Engineer: The target is the molybdopterin synthase sulfur carrier subunit from Alcaligenaceae: MPRQETNVANPATITVLYFAQVAELTGQRHESCPFDAPITGSDWLAQLEARFPQLAPVTRLKLAVNQYHVPHDTLIQPGDEVAVFEPVTGG

The starting antibody Fv, numbered sequentially along each chain, is: VH: QVQLVQSGAEVKKPGASVKVSCKASGYKSRFLSMEWVRQAPRQGLEWMGEIFPIPGLIRLNQKFKDRVTMTRDTSTSTVYMELSSLRSEDTAVYYCARPGAGGALGYWGQGTLVTVSS VL: DIVMTQTPLSLSVTPGQPASISCRSSQSLKNSNGTTYLYWYLHKPGQPPQLLIYEASTRFSGVPDRFSGSGSGTDFTLKISRVEAEDVGVYYCMQSLSDPLTFGGGTKVEIK

Folding the sequences together gives this model.
């Protein structure tokens, strides 16, 4: 029942990985973000665009959640690992 | 939790290639990515790159751009790093590592000594 | 590339005495959420590097509490409150804010 320690080490975050140009445009290759309730990838990408307008349009970006490539209407949940990258062109 | 076991030491001539393997023993991680770091004799640590499980998704140190190829075999939980056009300055211990807490390089393989000599 | 500069290059420490290692980055390692992308590793002879501290001040699981990290922005410190024989090796700071990941030059700690 005591829940005071959960705010710091709590899975109420997501781990975000940024690749290639996304890492350049966000200025970081990863981050841990506060994340207390499930939202869709589309809604989350809109939040990301608000933080980093240079990513626009975020509809061009791909998502992987827990190492699976997913469509934008996929639900992202607290504790997820989310990778954000541009379409893979083969190498 | 996870052990990373690398292939054995190798001796190569300049101009050749080396392919180092890294097998995750007991590995069922939601992170299938693997990072590579090397250390030349009496030198510091140097990051080489990272392979992610999505095909074509990698991170590279531009220093190695055209000489490093990273691949994986998911059926054996093994990742490979191949360094081509070897030079004497590529003599180093090569480590695989996987991400851990806070995005750190938290779990390391035992290292693979690659010696490049003429 | 973010340059990581460690001082001193080496320390010779009487057992049980404290040690302090400095790391400076060429640019701030803190993002807008307050996360600091600074890590400390120990590379003991004959072993792979091992993680000690992540996010500047958080000890990794199993790391003794005699190790502490502090600092923010560009200036960071690793302290060992009482150096023991098992602490011998080379200590490295690392940043993971941007590619390529870069390490400090290392600080060799030995017992005298």
């Amino acid at each position: 029942m005591p829940r005071q320690e959960t705010n710091v080490a709590n899975p109420a975050t997501i781990t975000v990985l940024y690749f290639a140009q996304v890492a350049e445009l966000t200025g970081q290759r990863h981050e841990s973000c506060p994340f207390d309730a499930p939202i869709t990838g589309s809604d989350w990408l809109a939040q990301l665009e608000a933080r980093f307008p240079q990513l626009a349009p975020v509809t061009r970006l791909k998502l992987a959640v827990n190492q699976y490539h997913v469509p934008h209407d996929t639900l992202i949940q607290p504790g997820d690992e989310v990778a954000v990258f541009e379409p893979v062109t083969g190498g | 939790q996870v052990q990373l076991v690398q292939s054995g030491a190798e001796v190569k001539k300049p101009g050749a290639s080396v392919k180092v393997s890294c097998k995750a023993s007991g590995y069922k991680s939601r992170f299938l990515s693997m990072e590579w770091v090397r250390q030349a004799p009496r030198q510091g640590l140097e990051w080489m790159g990272e392979i992610f499980p999505i095909p074509g998704l990698i991170r590279l140190n531009q220093k190695f751009k055209d000489r490093v190829t990273m691949t994986r075999d998911t059926s054996t939980s093994t990742v490979y790093m191949e360094l081509s056009s070897l030079r004497s300055e590529d003599t180093a211990v090569y480590y695989c590592a996987r991400p851990g807490a806070g995005g750190a390089l938290g779990y390391w393989g035992q290292g693979t000594l690659v010696t490049v000599s003429s | 590339d973010i340059v990581m500069t460690q001082t001193p290059l080496s320390l010779s420490v009487t057992p049980g005495q404290p040690a302090s290692i400095s790391c400076r980055s060429s640019q701030s390692l803190k993002n807008s959420n307050g996360t600091t992308y600074l890590y400390w590793y120990l590379h003991k002879p004959g072993q792979p590097p091992q993680l000690l501290i992540y996010e500047a001040s958080t000890r990794f699981s199993g790391v003794p509490d005699r190790f502490s990290g502090s600092g923010s922005g560009t200036d960071f410190t690793l302290k060992i409150s009482r150096v023991e024989a098992e602490d011998v090796g080379v200590y490295y700071c690392m940043q993971s804010l941007s590619d390529p990941l870069t390490f400090g030059g290392g600080t060799k700690v030995e017992i005298k």

Analyst: All structures here, and all verdicts on whether a mutation strengthens, weakens or preserves binding, are computed rather than measured.

Engineer: What happens with heavy-chain Pro55Leu and light-chain Asn33Tyr?

Analyst: The variant ranks far higher and becomes the template for further mutations. In CDR-H2, proline only grazes target Val88, whereas leucine rests against target Phe19 and Gln67. In CDR-L1, asparagine hydrogen-bonds to target Glu31, while tyrosine covers target Glu31, Cys33, Pro34 and Arg51 and hydrogen-bonds to that arginine. Both plausibly bury more surface, so neither gets sole credit.

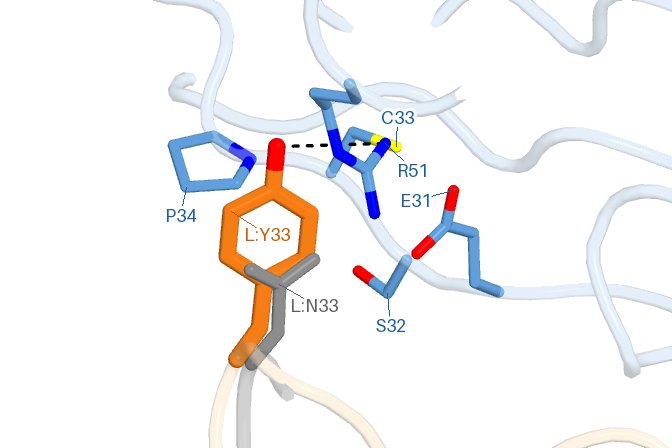
Light-chain Asn33Tyr, with the old side chain gray, the new one orange, and target residues including Glu31, Pro34 and Arg51 blue. The close-ups each come from a single predicted structure, whose polar contacts are dashed; some don't hold up in repeat predictions, and the text doesn't count them.

Engineer: What about heavy-chain Phe31Gln and Arg59Asn?

Analyst: That is a much poorer predicted binder. Arg59, in CDR-H2, hydrogen-bonds to the backbone of target Tyr18 and Arg29 and lies against target Phe19 and Arg29. The shorter asparagine only brushes the target, and the pose shifts. Gln31, in CDR-H1, gains a backbone hydrogen bond to target Gln67, so losing arginine's reach seems the likelier cause.

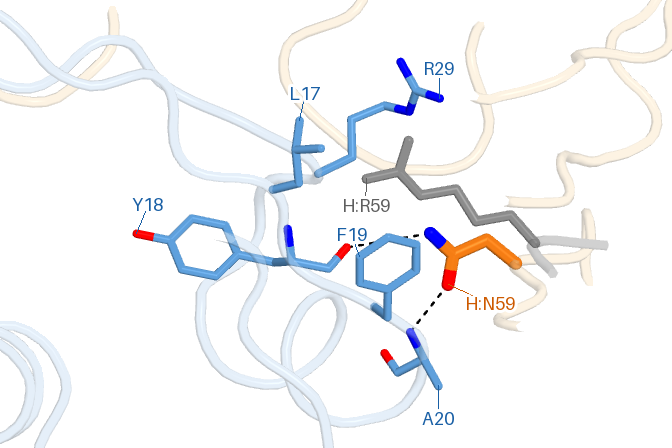
Heavy-chain Arg59Asn beside target Tyr18, Phe19 and Arg29.

Engineer: And heavy-chain Arg59Tyr with Ala101Tyr?

Analyst: It ranks far below the template, with no reliable placement on the target. Tyrosine cannot reproduce arginine's array of hydrogen-bond donors, which suits backbone carbonyls. However, Ala101 in CDR-H3 has no stable target contact, and a bulky ring there could also interfere.

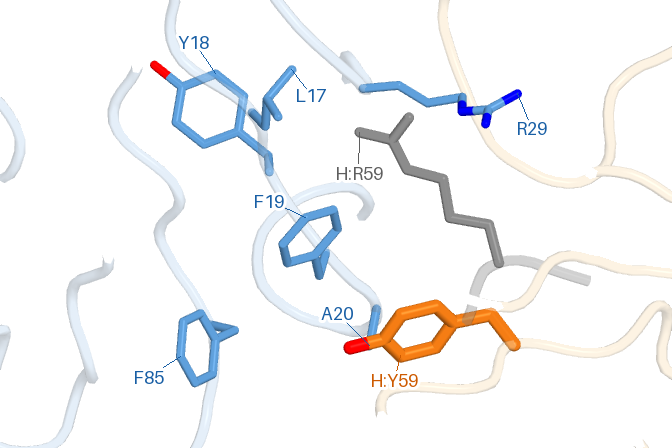
Heavy-chain Arg59Tyr with target Tyr18, Phe19, Arg29 and Phe85.

Engineer: How do heavy-chain Lys28Thr and light-chain Leu101Ile fare?

Analyst: The ranking is about the same, so the template stays. Lys28 in CDR-H1 only skims target Met1 and Pro2, and threonine makes no lasting contact. In CDR-L3, isoleucine sits against target Arg29 just as leucine does, consistent with their similar size and hydrophobicity.

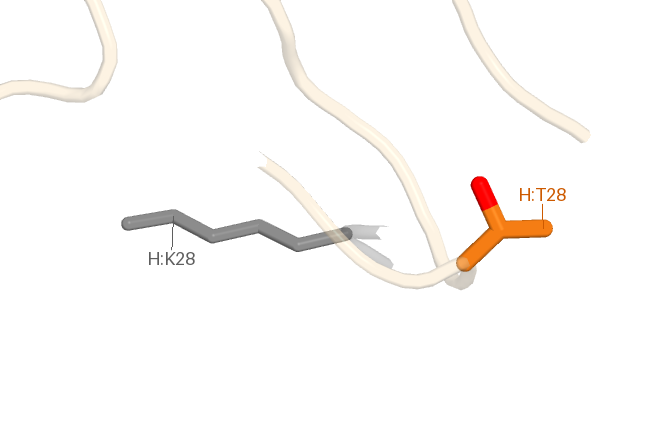
Heavy-chain Lys28Thr, with the old binder laid onto the new pose and no target residue near enough to draw.

Engineer: What do light-chain Ser96Ile and Asp99Tyr do?

Analyst: They give a far poorer predicted binder. In the template's CDR-L3, Ser96 hydrogen-bonds to target His30, and Asp99 forms a salt bridge with target Arg29. Isoleucine removes the hydroxyl and tyrosine removes the charge. Either loss could matter, but the variant's pose is too uncertain to show new contacts.

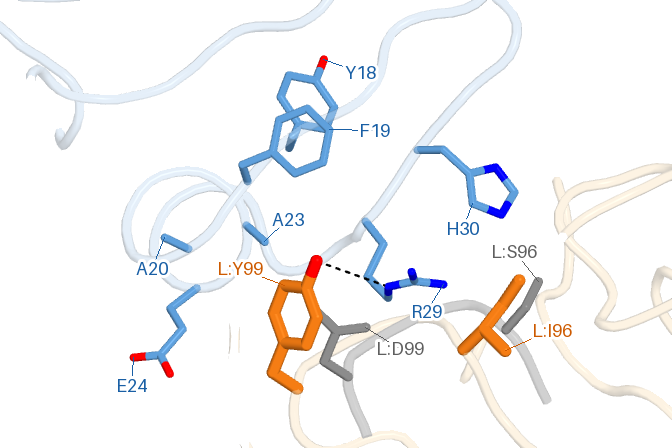
Light-chain Ser96Ile and Asp99Tyr near target Phe19, Arg29 and His30.

Engineer: How about heavy-chain Tyr107Phe with light-chain Tyr33Ser?

Analyst: This one ranks lower. Heavy-chain residue 107 makes no consistent target contact in either form. Serine gives up the light-chain ring's broad coverage, merely grazing target Glu31 and Arg51. The pose moves, and heavy-chain Glu35 loses its salt bridge to target Arg29. New heavy-chain contacts with target Gln67 apparently do not compensate.

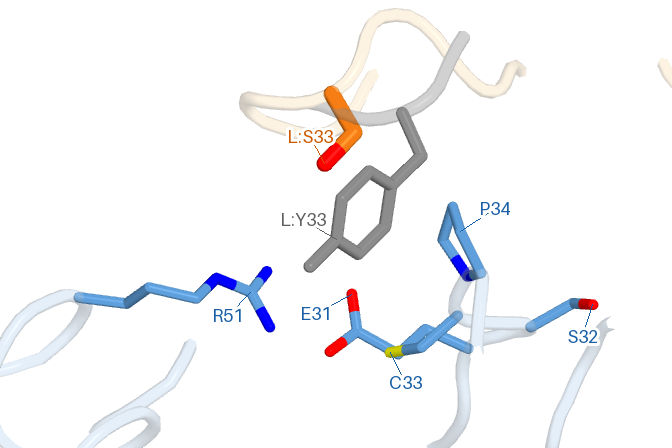
Light-chain Tyr33Ser with target Glu31, Cys33, Pro34 and Arg51.

Engineer: What comes of heavy-chain Phe52Met and light-chain Tyr37Pro?

Analyst: The pair ranks much lower, and no dependable pose emerges. In the template, Phe52 in CDR-H2 meets the hydrophobic target residues Leu17 and Phe19, while Tyr37 in CDR-L1 lies against target His30. Both rings disappear. Flexible methionine may fit less snugly, and proline may distort the backbone.

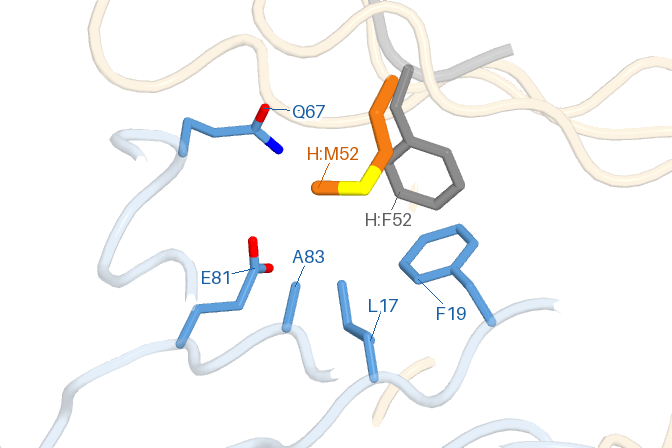
Heavy-chain Phe52Met among target Leu17, Phe19, Gln67 and Ala83.

Engineer: And heavy-chain Ser29Phe with Gly103Pro?

Analyst: It is a far poorer predicted binder, with an unresolved placement. The contacts do not explain this: Ser29 in CDR-H1 has no stable target partner, and Gly103 in CDR-H3 hardly reaches target His30. Added bulk or lost glycine flexibility might alter the loops.

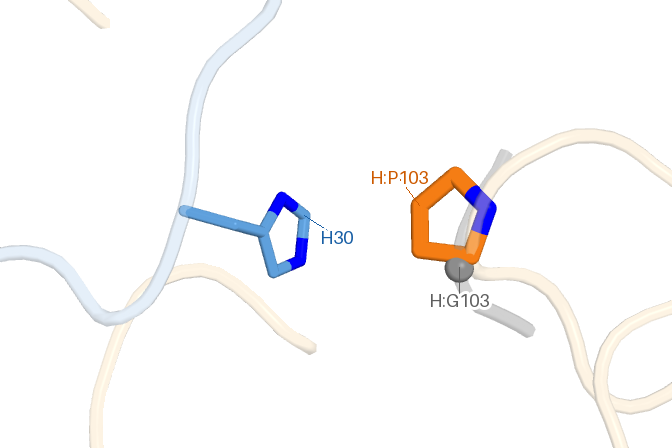
Heavy-chain Gly103Pro beside target His30.

Engineer: Where do light-chain Tyr33Phe and Asp99Gln land?

Analyst: They rank far lower than the template, without a trustworthy pose. Phenylalanine keeps the ring but lacks a hydroxyl for bonding to target Arg51. Glutamine stays polar but cannot form aspartate's salt bridge with target Arg29. The lost charge is a plausible cause, though the two effects are not separated.

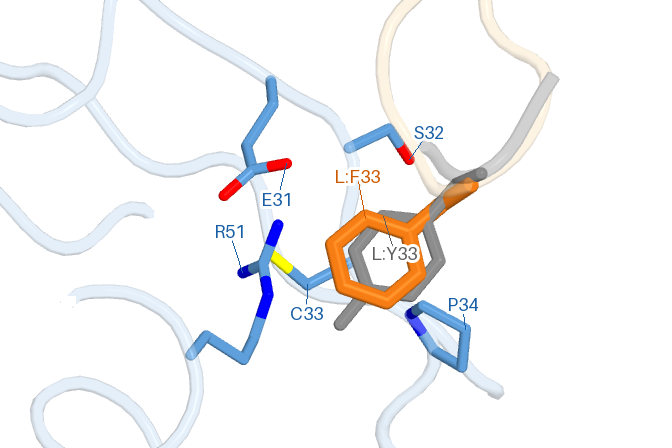
Light-chain Tyr33Phe, laid onto the template's pose, with target Glu31, Pro34 and Arg51.

Engineer: What about light-chain Asn31His and Ser61Arg?

Analyst: The variant is a poorer predicted binder. In CDR-L1, Asn31 hydrogen-bonds to target Glu31, whereas histidine bonds to and rests against target Gln28. Light-chain Ser32 picks up target Glu31, but light-chain Tyr33 loses its packing there, perhaps an unfavorable trade. Residue 61, in CDR-L2, has no persistent target contact either way.

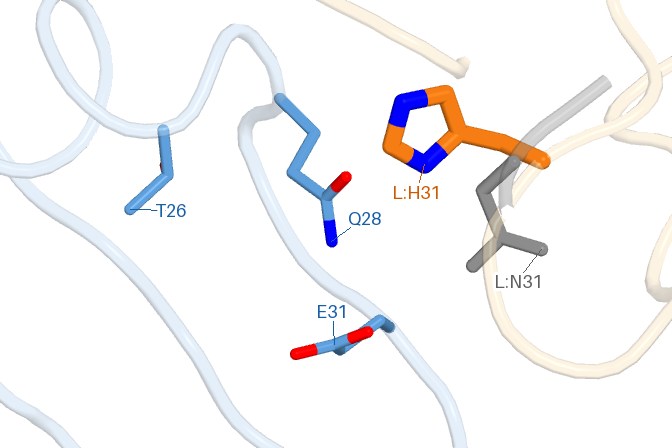
Light-chain Asn31His with target Thr26, Gln28 and Glu31.

Engineer: How do light-chain Tyr33Ile and Asp99Trp compare?

Analyst: Together they rank much lower. Isoleucine scarcely reaches target Glu31 and Arg51. Tryptophan contacts target Phe19, Ala23 and Arg29, but the salt bridge is gone. The binder shifts, heavy-chain Arg59 loses its bonds to the target backbone, and heavy-chain Leu57 leaves target Phe85. Extra hydrophobic surface seems a poor substitute for those interactions.

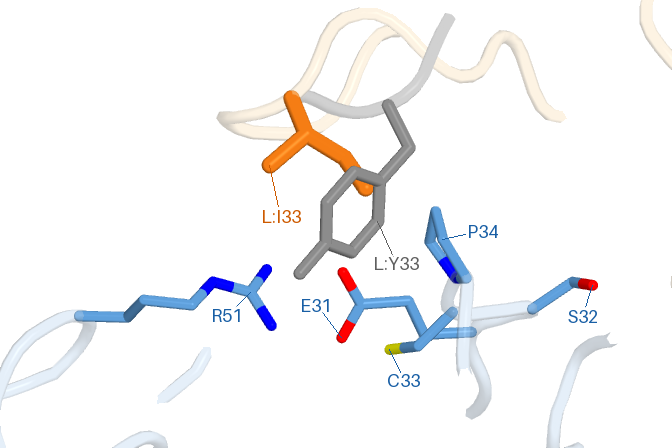
Light-chain Tyr33Ile beside target Glu31, Cys33, Pro34 and Arg51.

Engineer: And heavy-chain Ile54Leu with light-chain Ser96Asp?

Analyst: This is a better predicted binder, and both mutations enter the template. Aspartate keeps a hydrogen bond to target His30 and adds packing against it; a carboxylate is a natural acceptor for histidine. In CDR-H2, leucine retains isoleucine's contact with target Gln67 but not Tyr68. Elsewhere, target Arg3 gains a salt bridge with heavy-chain Glu50 and contact with heavy-chain Pro99, while CDR-L1 loses hydrogen bonds to target Glu31 and Arg51. Either mutation could drive the gain.

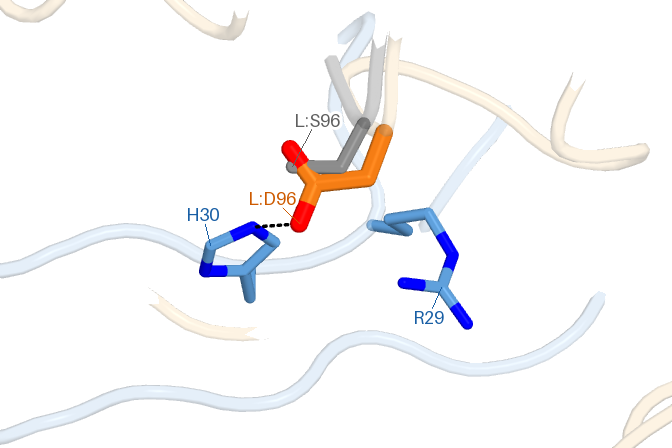
Light-chain Ser96Asp with target Arg29 and His30.

Engineer: What happens with heavy-chain Tyr27Ser and light-chain Tyr33Ala?

Analyst: The variant ranks below the new template. Tyr27 in CDR-H1 has only glancing contacts with target Met1 and Glu5, which serine drops. Alanine abandons the whole patch of target Glu31, Cys33, Pro34 and Arg51. That is probably the greater loss, despite added CDR-H2 contacts with target Ala64, Gln67 and Tyr68.

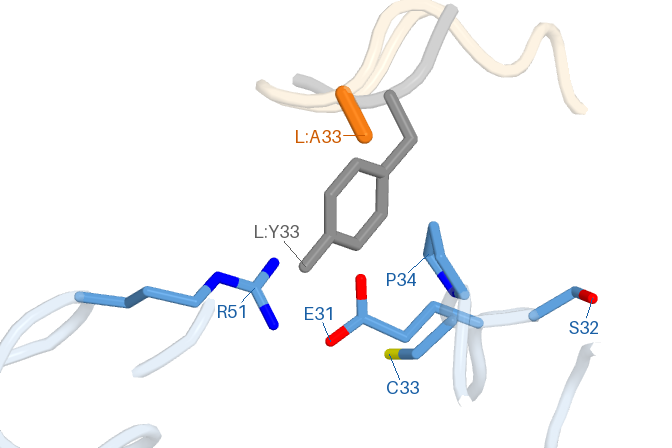
Light-chain Tyr33Ala near target Glu31, Cys33, Pro34 and Arg51.

Engineer: How about heavy-chain Gly106Asp and light-chain Ser32Asp?

Analyst: Predicted binding is essentially unchanged, and neither is kept. Ser32 only brushes target Arg51; aspartate forms a salt bridge with it but also approaches the negative target Glu31, so attraction and repulsion may cancel. Heavy-chain residue 106 makes no stable target contact before or after, and contacts with target Arg3 are lost elsewhere.

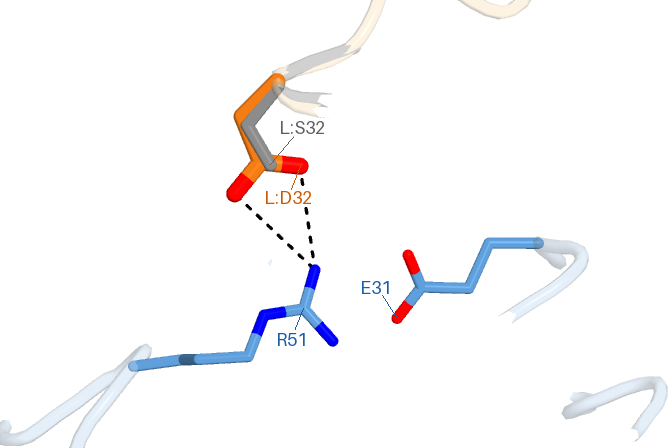
Light-chain Ser32Asp with target Glu31 and Arg51.

Engineer: What do heavy-chain Leu55Ala and Ala101Lys give?

Analyst: A poorer predicted binder. Alanine at 55 still touches target Gln67 and adds backbone hydrogen bonds to target Gln67 and His69, but offers less hydrophobic surface. Lysine at 101 loses a faint contact with target Asn7 and adds a charge with no target partner. Contacts with target Arg3 also go, although the previous variant tolerates that, so the cause is unclear.

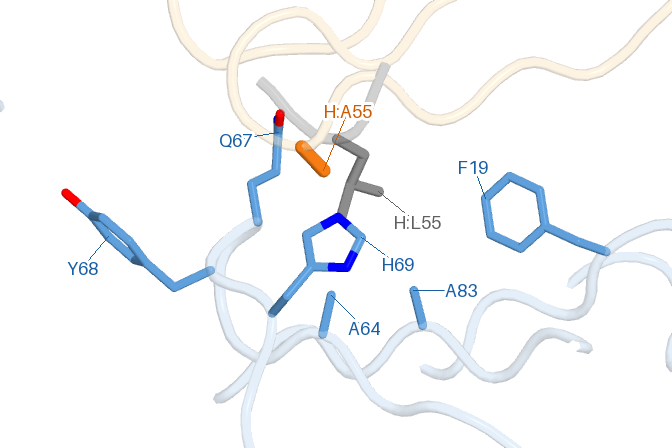
Heavy-chain Leu55Ala among target Phe19, Gln67 and His69.

Engineer: And heavy-chain Lys28Tyr with Phe31Tyr?

Analyst: It ranks about level with the template, which stays. Tyr28 reaches target Met1, where lysine has no lasting contact. Residue 31 hydrogen-bonds to target Gln67 through its backbone with either ring, so the extra hydroxyl seems to add little. Heavy-chain Glu50 again loses its salt bridge to target Arg3.

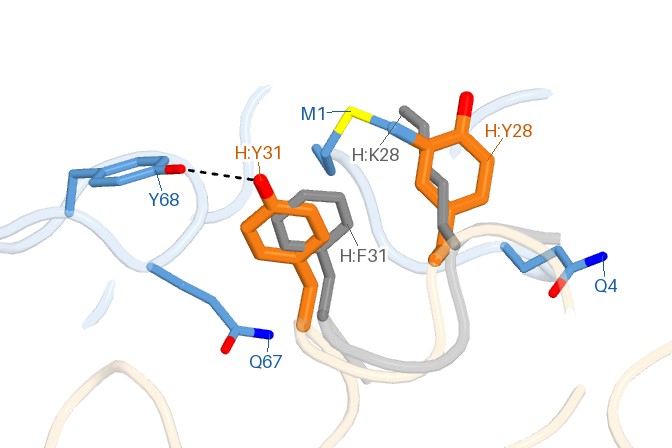
Heavy-chain Lys28Tyr and Phe31Tyr with target Met1, Gln4, Gln67 and Tyr68.

Engineer: How do heavy-chain Phe31Met and Leu55Val fare?

Analyst: They make a comparable predicted binder and are not carried forward. Methionine preserves the backbone bond to target Gln67. Valine keeps leucine's contact with that glutamine, adds a backbone bond to it and reaches target His69, while contacts with target Arg3 fall away. A smaller branched hydrophobic residue therefore appears acceptable at 55.

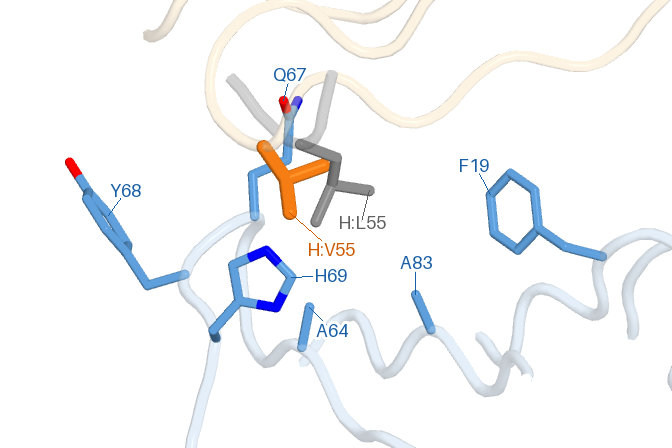
Heavy-chain Leu55Val beside target Phe19, Gln67 and His69.

Engineer: What about light-chain Asp96Leu and Leu101Trp?

Analyst: That variant ranks far lower and cannot be placed reliably. Leucine's side chain cannot replace aspartate's hydrogen bond to target His30. At 101, where leucine and isoleucine both fit against target Arg29, tryptophan may be too large.

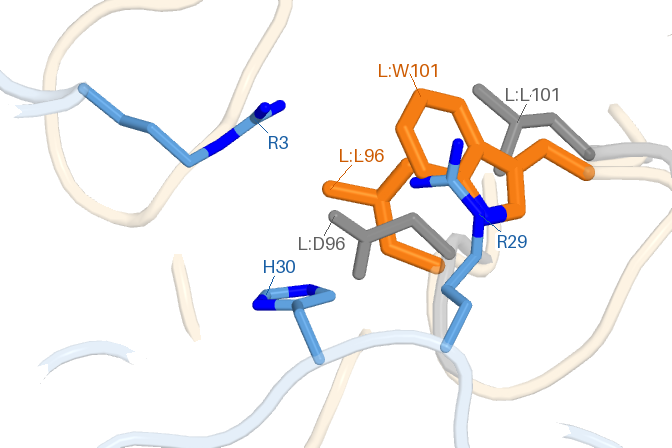
Light-chain Asp96Leu and Leu101Trp, laid onto the template's pose, with target Arg3, Arg29 and His30.

Engineer: Which design is best overall?

Analyst: The template carrying heavy-chain Ile54Leu and Pro55Leu with light-chain Asn33Tyr and Ser96Asp. It ranks far above the start, and its interface is confidently predicted. Its sequence is: VH: QVQLVQSGAEVKKPGASVKVSCKASGYKSRFLSMEWVRQAPRQGLEWMGEIFPLLGLIRLNQKFKDRVTMTRDTSTSTVYMELSSLRSEDTAVYYCARPGAGGALGYWGQGTLVTVSS VL: DIVMTQTPLSLSVTPGQPASISCRSSQSLKNSYGTTYLYWYLHKPGQPPQLLIYEASTRFSGVPDRFSGSGSGTDFTLKISRVEAEDVGVYYCMQDLSDPLTFGGGTKVEIK

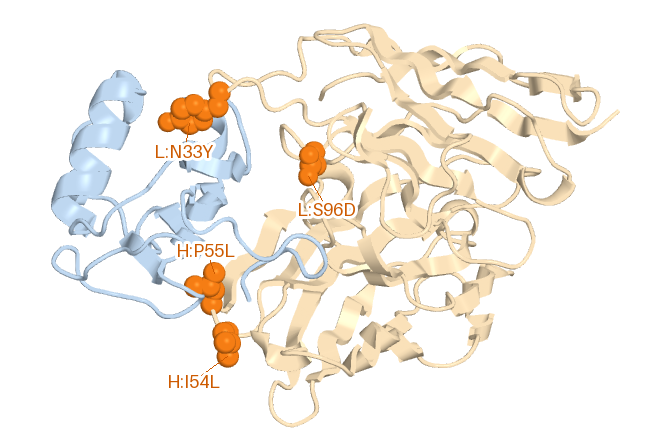
The whole final complex, with the target pale blue, the binder pale orange and side chains that differ from the start as orange spheres.

Engineer: What does this target want from a binder?

Analyst: Because the mutations come in pairs, preferences at single positions are inferences. The predictions favor acidic partners around target Arg29, supplied by light-chain Asp99 and heavy-chain Glu35 and Glu50, with leucine or isoleucine at light-chain 101. Beside target His30, they favor a small hydrogen-bonding residue at light-chain 96, aspartate in the best design, and retaining light-chain Tyr37. Tyrosine at light-chain 33 suits the patch around target Pro34 and Arg51.

On the heavy chain, they favor keeping Arg59 against the target backbone, hydrophobic Phe52 and Leu57 around target Phe19, and branched hydrophobic residues at 54 and 55 beside target Gln67. Heavy-chain 28 and 31 accept some substitutions, and the salt bridge to target Arg3 appears dispensable.

The predictions argue against neutralizing light-chain Asp99, placing hydrophobic residues at light-chain 96, shrinking light-chain Tyr33 or replacing heavy-chain Arg59. New loop prolines, and bulky residues at position 101 of either chain, also appear only in poorer predicted binders.